# Fitting an antibody to a copper-exporting ATPase

The antibody Fv covered a largely helical surface of copper-exporting P-type ATPase A from Bacteroidales, where lysines and an arginine lay among acidic residues and an exposed tryptophan.

Target sequence: MKTRKLFLFAISLLLFGLTANAQEKKNGKQKKDVVTFTVNMTCDNCKKRIEKNVSWEKGVKDLRVDLEKKAVTITYNPQKTTKEKLKTTIEKLEYTCEIAE

Starting design: VH: QVQLVQSGAEVKKPGASVKVSCKGSGYTFTKYISHWVRQAPGQRLEWIGEIISKFGITYYNQKFKGRVTLTVDISASTAYMELSSLRSEDTAVYYCARAQDLGGRIHAAAVWGQGTLVTVSS VL: DVVMTQSPLSLPVTPGEPASISCRSSQSLQDLEDLLSFNWYLQKPGQSPQLLIYGVSKRYSGVPDRFSGSGSGTDFTLKISRVEAEDVGVYYCMQDFSTQSTFGQGTKVEIK

Modelled complex:
């Protein structure tokens, strides 16, 4: 059973066909989405708390916190997390958090 | 059980640099904030800085900014603190500590290394 | 910087009696949003610091229930309801909420 998956993969490479090669290119790239929240943070300590609590959320790929604009921008893998889950993570810190336009 | 093992004691001359390592062993968490704290002989604990390891987000005690660099090698479960332009007043025991979410999104330094004595003398 | 001021700096105790340690911050920690990162540490003689209390009042795993923390704003207290000989050492308060984390001076607890 293990060798069948490997055998099919090897056959796809030999054909260099549209499906196998395209499948490997898709598998080599991770899907990313970006969300920006408006957050009622008012101080550097708020920024630090958001950084501490969001950085290790599953699927987070990048995090930028702009205190002056009150904006938290998160790049994430949408197969591992959602905008709603990320919003909830920030709201559990007792901040208001809305998707920015 | 998580343990932090720091590199051994160092004797340095003024103007030199030191790099202290802090390696997690046993059961290690990949989600952590590394803190560095020092204690000069007979003195209080003094916070040096912290690094949120995943994205290299750092905060430094302003007293040390420009002389301290914090880095992390996540795959090796090892944090590093480098302090440059050493002076005699930098003689201290240097501790690493790891903070993780203890519940309620509170990250507190619960796991401490054994300390590394750095002596700066002519 | 937020200055943390402990009182007393030296606390001789008799085993079995209560003890109390005060920590005052130079700024209200409530005005800094939240008190979630106010902690107490114990450094026993010859040892690394150990976490006792986090988030003002939460006991870390394995810490006996004779230890309790309380406070808000600028005033925080660590209480030991019944001191034991193993409780000797230096107690530090710490705020880890601001970008410049700071410790108090320490309170040395000794058996008299």
């Amino acid at each position: 059973m293990k060798t069948r998956k490997l055998f099919l993969f090897a056959i796809s490479l030999l054909l260099f066909g549209l499906t196998a090669n395209a499948q490997e290119k898709k598998n080599g790239k991770q899907k990313k989405d970006v969300v920006t929240f408006t957050v009622n943070m008012t101080c550097d300590n708020c920024k630090k708390r958001i950084e501490k609590n969001v950085s290790w959320e599953k699927g987070v790929k990048d995090l930028r916190v702009d205190l002056e604009k009150k904006a938290v921008t998160i790049t994430y893998n949408p197969q591992k997390t959602t905008k709603e889950k990320l919003k909830t993570t920030i709201e559990k810190l007792e901040y208001t958090c809305e998707i920015a336009e | 059980q998580v343990q932090l093992v720091q590199s051994g004691a160092e004797v340095k001359k003024p103007g030199a640099s030191v790099k202290v390592s802090c390696k997690g062993s046993g059961y290690t968490f990949t989600k952590y904030i590394s803190h560095w704290v020092r204690q000069a002989p007979g003195q209080r604990l003094e916070w040096i800085g912290e690094i949120i390891s995943k994205f290299g987000i750092t905060y430094y005690n302003q007293k040390f900014k420009g002389r301290v660099t914090l880095t992390v090698d996540i795959s090796a479960s090892t944090a590093y603190m480098e302090l440059s332009s050493l002076r005699s007043e930098d003689t201290a025991v240097y501790y690493c500590a790891r903070a993780q979410d203890l519940g309620g999104r509170i990250h507190a330094a619960a796991v401490w290394g054994q300390g590394t004595l750095v002596t700066v003398s002519s | 910087d937020v200055v943390m001021t402990q009182s007393p700096l030296s606390l001789p105790v008799t085993p079995g009696e209560p003890a109390s340690i005060s920590c005052r911050s130079s700024q209200s920690l409530q005005d800094l949003e939240d008190l979630l990162s106010f902690n107490w540490y114990l450094q026993k003689p010859g040892q690394s610091p150990q976490l006792l209390i986090y988030g003002v009042s939460k006991r870390y795993s394995g810490v006996p229930d004779r230890f309790s923390g309380s406070g808000s704003g600028t005033d925080f207290t660590l209480k030991i309801s019944r001191v034991e000989a193993e409780d000797v050492g230096v107690y530090y308060c710490m705020q880890d909420f601001s970008t410049q984390s700071t410790f108090g001076q320490g309170t040395k607890v000794e058996i008299k």

All structures were computer models, and effects on binding were predicted from them rather than measured. The prefixes H: and L: mark the antibody's heavy and light chains, while target residues have no prefix. Numbering is sequential along each chain. Each mutant was made from, and compared with, the working design, meaning the best design up to that point.

## 1. Position L:33

Mutating L:glutamate 33 to phenylalanine was expected to enhance affinity. In the CDR-L1 loop, the glutamate had only grazed Arg49. The phenylalanine rested against Glu94, and its backbone formed a hydrogen bond to Arg49. Exchanging a negative charge for a ring probably suited this acidic neighbor. The mutation entered the working design.

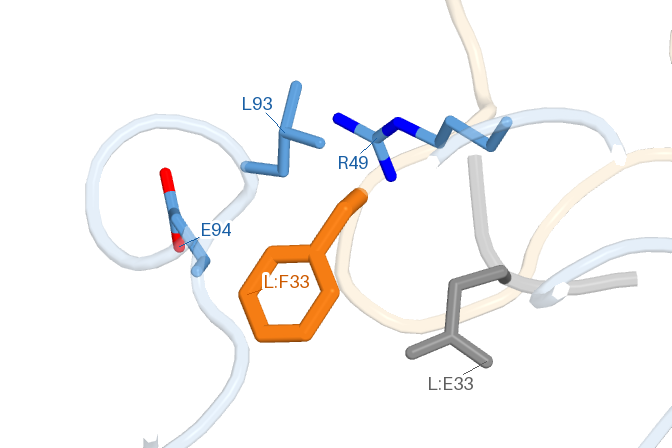
L:Glu33 (old side chain, gray) is overlaid on the new pose with L:Phe33 (new side chain, orange), beside target residues Arg49, Leu93 and Glu94 (blue). Throughout, dashed lines are the polar contacts of just the one model drawn; the description keeps to bonds found in a majority of the models.

## 2. Position L:33

Changing L:phenylalanine 33 to tyrosine was computed to be neutral. The ring still lay against Glu94 and now hydrogen-bonded to that residue's backbone. Its own backbone bond to Arg49 disappeared, while L:Asp31 gained a salt bridge to the arginine. These exchanges apparently balanced, and phenylalanine stayed.

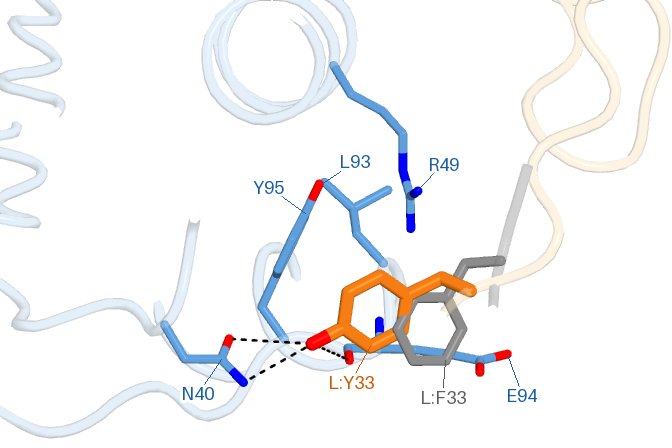
L:Phe33 and its tyrosine replacement appear with Arg49, Leu93 and Glu94.

## 3. Positions H:54 and H:55

Together, H:lysine 54 to tryptophan and H:phenylalanine 55 to glutamate were predicted to be harmful. In CDR-H2, the lysine had touched Trp56 and hydrogen-bonded to the backbones of Ser55 and Val60, whereas tryptophan merely leaned on Lys61. Glutamate lost the phenylalanine's contacts with Val60 and Lys61 and placed a negative charge against Asp62. Either mutation could have been responsible, and neither was kept.

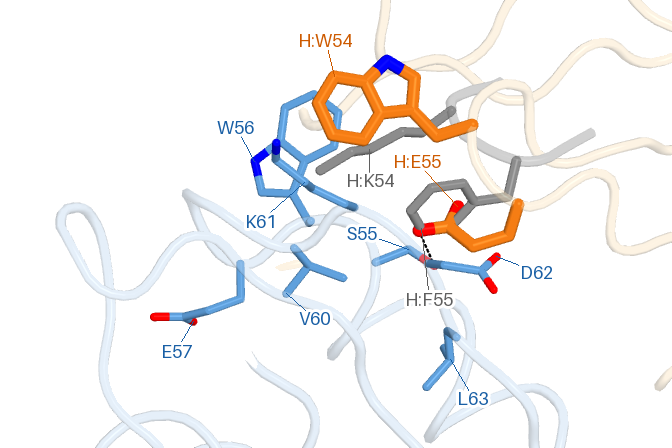
The mutations to H:Trp54 and H:Glu55 are shown with Ser55, Trp56, Val60, Lys61 and Asp62.

## 4. Positions L:33 and L:96

Combining L:phenylalanine 33 to leucine with L:aspartate 96 to arginine was expected to reduce affinity sharply. The mutant could not be placed reliably on the target, so its contacts were unknown. L:Asp96 in CDR-L3 had formed salt bridges with Lys48 and Lys52, making repulsion by arginine a plausible cause, although the leucine may have contributed. Both were discarded.

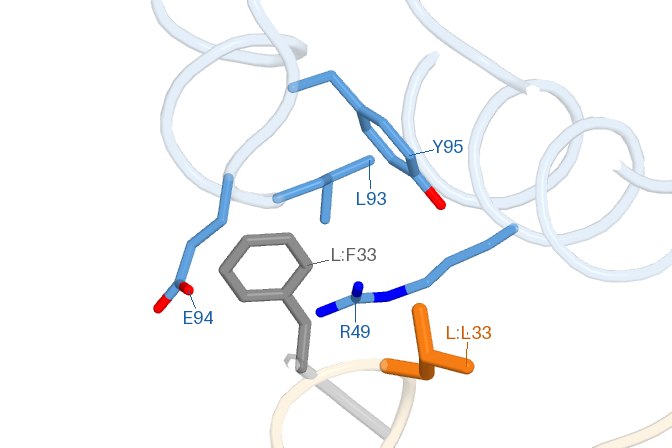
L:Phe33 and its leucine replacement are drawn with Arg49, Leu93 and Glu94.

## 5. Position H:54

The mutation of H:lysine 54 to isoleucine was computed to be unfavorable. Isoleucine's side chain cannot donate the hydrogen bonds that lysine had offered to the backbones of Ser55 and Val60, and it found no lasting contact. The salt bridges from L:Asp96 also vanished, suggesting a wider shift in the interface. Lysine was retained.

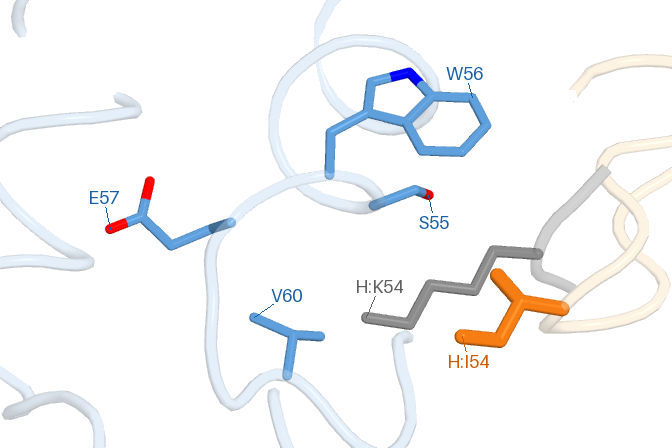
H:Lys54 and its isoleucine replacement appear with Ser55, Trp56 and Val60.

## 6. Positions H:31 and L:34

Little change in affinity was predicted for H:lysine 31 to valine with L:aspartate 34 to tyrosine. Valine in CDR-H1 touched Trp56 as lysine had, while tyrosine stayed against Arg49 without the aspartate's salt bridge. Trp56 traded contacts with H:Ile52 and H:Lys54 for others with H:Ile33 and H:His107. Neither mutation was adopted.

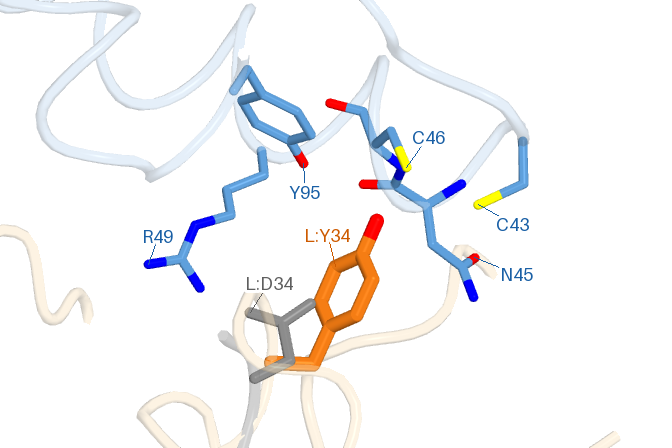
L:Asp34 and its tyrosine replacement are shown with Asn45, Arg49 and Tyr95.

## 7. Positions H:52 and H:59

The pairing of H:isoleucine 52 to valine and H:tyrosine 59 to serine was predicted to be very harmful. Isoleucine had fitted against Glu51, Lys52 and Trp56, while tyrosine had lain along Lys48 and hydrogen-bonded to Glu51. Shortening both CDR-H2 side chains probably withdrew support from the target helix, but no dependable model of the complex emerged to show this. The pair was rejected.

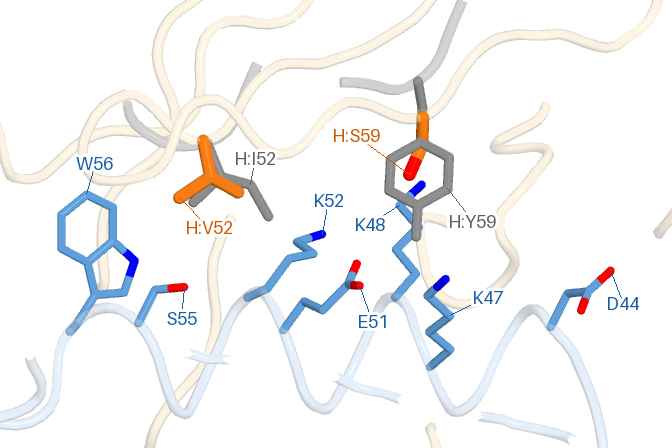
The mutations to H:Val52 and H:Ser59 are drawn with Lys48, Glu51, Lys52 and Trp56.

## 8. Position H:52

Mutating H:isoleucine 52 to threonine was expected to reduce affinity. The smaller, more polar residue maintained none of the contacts with Glu51, Lys52 and Trp56. Even charged residues offer hydrocarbon stems for packing, and isoleucine seemed better able to reach them. It remained in place.

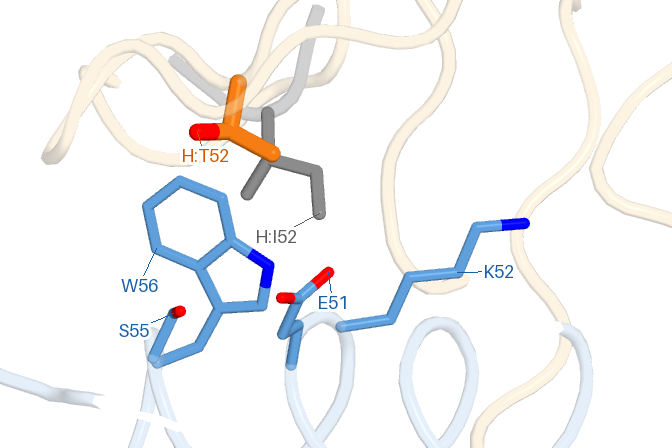
H:Ile52 and its threonine replacement appear with Glu51, Lys52 and Trp56.

## 9. Position L:97

Changing L:phenylalanine 97 to arginine was computed to be unfavorable. Both side chains only brushed Asn45 from CDR-L3, so the contacts did not explain the result. Phenylalanine was kept.

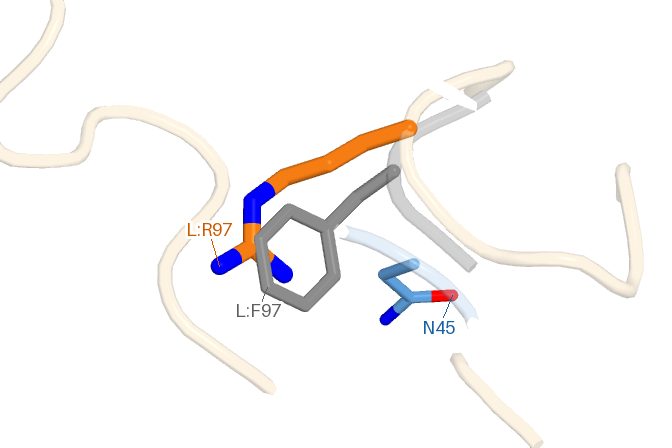
L:Phe97 and its arginine replacement are shown beside Asn45.

## 10. Position H:105

The mutation of H:arginine 105 to glycine was predicted to be harmless, though without benefit. This CDR-H3 arginine had contacted Asn53 and Leu93 but sat near the positive charge of Lys92. Glycine scarcely reached Asn53. Relief from repulsion may have offset the lost packing, and the working design was unchanged.

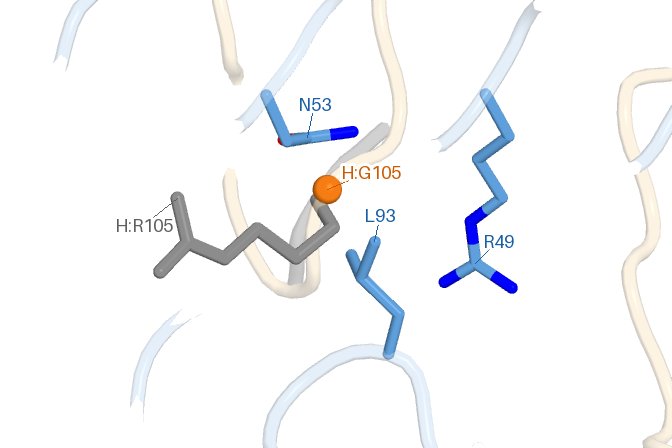
H:Arg105 is overlaid on the glycine mutant's pose, with Arg49, Asn53 and Leu93.

## 11. Position H:54

Affinity was expected to hold steady on changing H:lysine 54 to tyrosine. The ring settled against Lys61, giving up the bonds to Ser55 and Val60, while H:Lys31 took over hydrogen bonding to the Val60 backbone. That particular compensation was absent from the isoleucine and tryptophan mutants and might explain the difference. Tyrosine was not carried forward.

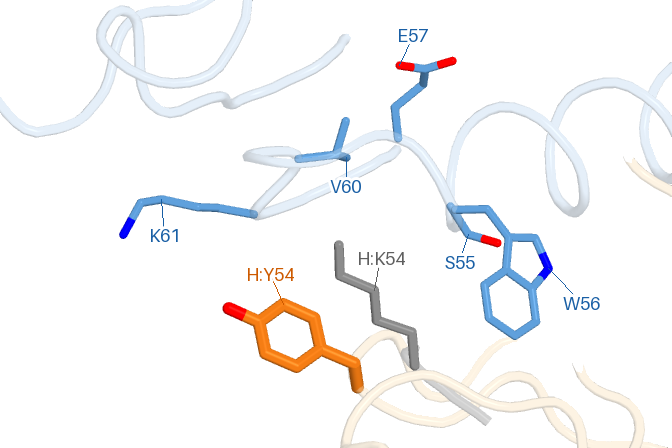
H:Lys54 and its tyrosine replacement appear with Ser55, Val60 and Lys61.

## 12. Positions H:33 and H:101

Together, H:isoleucine 33 to phenylalanine and H:aspartate 101 to arginine were predicted to be helpful. Phenylalanine in CDR-H1 preserved the contact with Lys52 and extended to Trp56. Arginine in CDR-H3 also reached Trp56, where aspartate had lacked a stable partner. H:Tyr32 joined them as H:Ile52 and H:Lys54 left the tryptophan. Elsewhere, H:Lys54 lost its bond to Ser55, and L:Asp31 gained a salt bridge to Arg49.

Aromatic rings and arginine's flat guanidinium group both pack well against tryptophan, so either mutation could have supplied the gain. Both entered the working design.

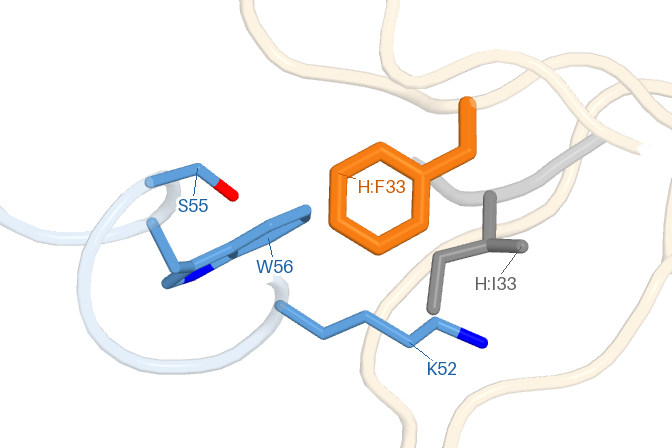
H:Ile33 and its phenylalanine replacement are drawn with Lys52, Ser55 and Trp56.

## 13. Positions H:59 and L:98

Combining H:tyrosine 59 to aspartate with L:serine 98 to aspartate was computed to be strongly unfavorable. The new aspartates formed salt bridges with Lys48 and Arg49, respectively. However, the tyrosine's hydrogen bond to Glu51 and the serine's backbone bond to Lys48 were lost. Charged groups must shed water to enter an interface, and the new pairs may not have repaid that cost or replaced the old bonds. Neither mutation was kept.

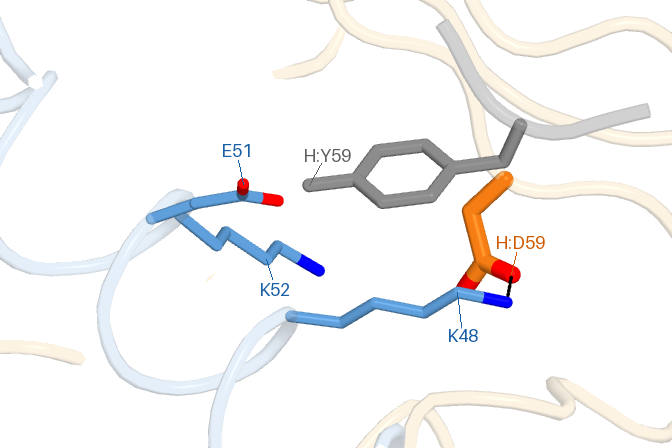
H:Tyr59 and its aspartate replacement appear with Lys48, Glu51 and Lys52.

## 14. Position L:34

On its own, L:aspartate 34 to tyrosine was predicted to make little difference. By this stage the aspartate had no persistent target contact. Tyrosine reached Glu94, but L:Asp31 lost its salt bridge and H:Arg105 approached the like charge of Lys92, perhaps cancelling any benefit. Aspartate stayed.

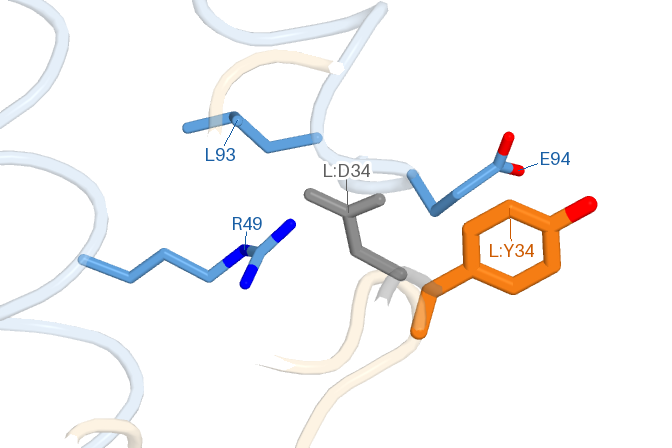
L:Asp34 and its tyrosine replacement are shown with Arg49, Leu93 and Glu94.

## 15. Position H:107

Mutating H:histidine 107 to phenylalanine was expected to enhance affinity greatly. Histidine in CDR-H3 had contacted only Lys52, whereas phenylalanine spanned Lys52, Asn53 and Trp56. The larger, less polar ring probably filled the space along the helix more completely. New contacts also appeared between H:Ile52 and Ser55, H:Gln100 and Trp56, and L:Leu32 and Glu94. The mutation was adopted.

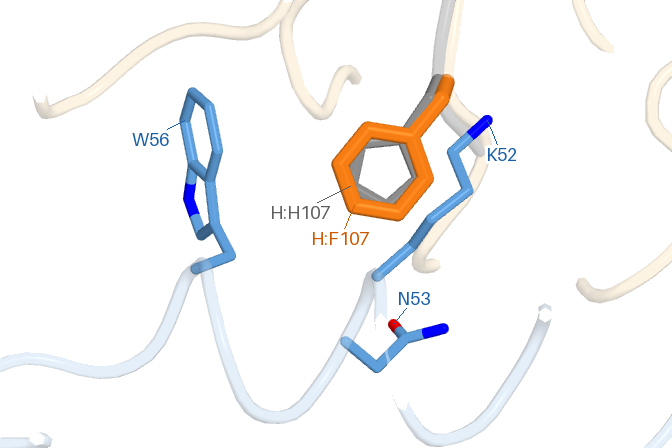
H:His107 is overlaid on the phenylalanine mutant's pose, with Lys52, Asn53 and Trp56.

## 16. Position L:99

Changing L:threonine 99 to valine was computed to be neutral. The similarly shaped valine preserved packing against Asp44, Asn45 and Lys48, and its backbone kept the bond to Asn45 while adding one to Lys48. The hydroxyl group therefore seemed dispensable, but with no gain predicted, threonine remained.

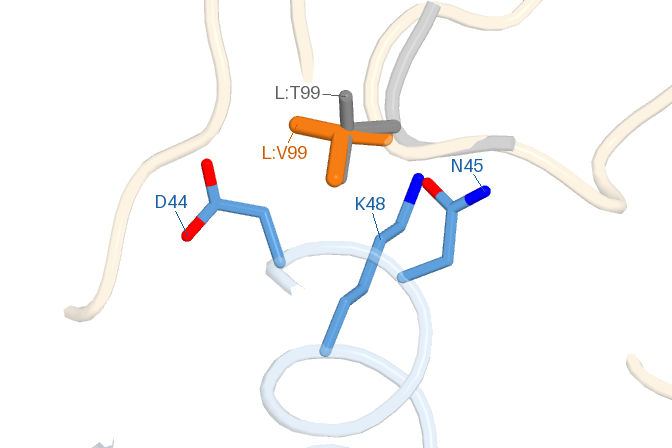
L:Thr99 and its valine replacement appear with Asp44, Asn45 and Lys48.

## 17. Positions H:33 and L:98

The pairing of H:phenylalanine 33 to glutamate and L:serine 98 to leucine was expected to reduce affinity. Glutamate formed a salt bridge with Lys52 and still touched Trp56, but no longer met Ser55, and H:Lys31 and H:Tyr32 lost contact with the tryptophan. Leucine lacked the serine's backbone bond to Lys48. Either the thinner packing or the missing bond could have mattered, and both mutations were dropped.

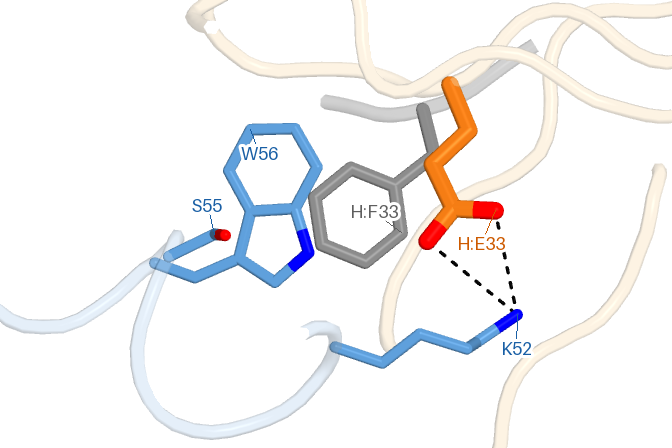
H:Phe33 and its glutamate replacement are drawn with Lys52, Ser55 and Trp56.

## 18. Position L:31

The mutation of L:aspartate 31 to serine was predicted to be harmless but no improvement. The salt bridge to Arg49 gave way to a glancing contact, while L:Phe97 came to rest against the arginine. That bridge appeared replaceable, although aspartate was retained.

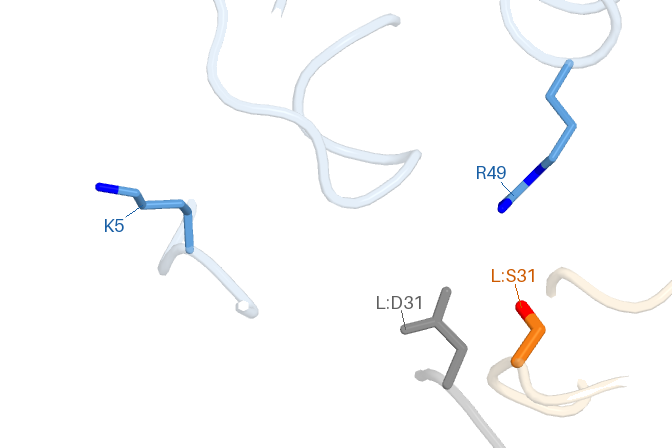
L:Asp31 and its serine replacement are shown with Lys5 and Arg49.

## The final design and what the target favored

The best design was mutant 15, which carried L:Phe33, H:Phe33, H:Arg101 and H:Phe107. It was computed to be far more favorable than the start, and its interface was modelled with confidence.

Final design: VH: QVQLVQSGAEVKKPGASVKVSCKGSGYTFTKYFSHWVRQAPGQRLEWIGEIISKFGITYYNQKFKGRVTLTVDISASTAYMELSSLRSEDTAVYYCARAQRLGGRIFAAAVWGQGTLVTVSS VL: DVVMTQSPLSLPVTPGEPASISCRSSQSLQDLFDLLSFNWYLQKPGQSPQLLIYGVSKRYSGVPDRFSGSGSGTDFTLKISRVEAEDVGVYYCMQDFSTQSTFGQGTKVEIK

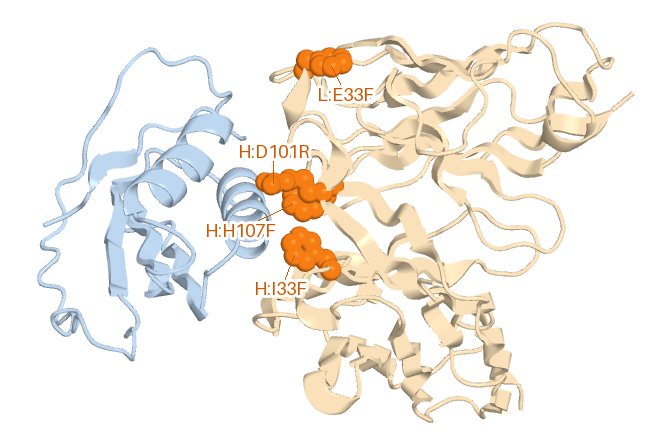
The final complex is shown with the target in pale blue, the antibody in pale orange and the mutated side chains as orange spheres.

The predictions favored broad packing around Lys52 and Trp56. Phenylalanine at H:107 had the clearest support. H:Phe33 and H:Arg101 were supported as a pair, with the arginine also forming a salt bridge to Glu57 in the final model. Nearby, H:52 favored hydrophobic isoleucine over threonine, and H:54 accepted lysine or tyrosine in models that preserved a hydrogen bond to the Val60 backbone.

The favored interface also paired the acidic H:Glu50 and L:Asp96 with Lys48 and Lys52, placed H:Tyr59 against Lys48 and Glu51, and used backbone bonds from L:98 and L:99. Of these, H:50 was never mutated, and L:96, H:59 and L:98 were changed only in double mutants. An aromatic residue was preferred to glutamate at L:33, although its contacts varied between models. Positions L:31, L:34, L:99 and H:105 tolerated the substitutions tried.

The predictions argued against arginine at L:97 and, less directly, against reversing the charge at L:96 or trading the rings at H:33, H:55 and H:59 for acids. Even on this lysine-rich surface, mutants that gained salt bridges while losing packing or hydrogen bonds were expected to bind less well.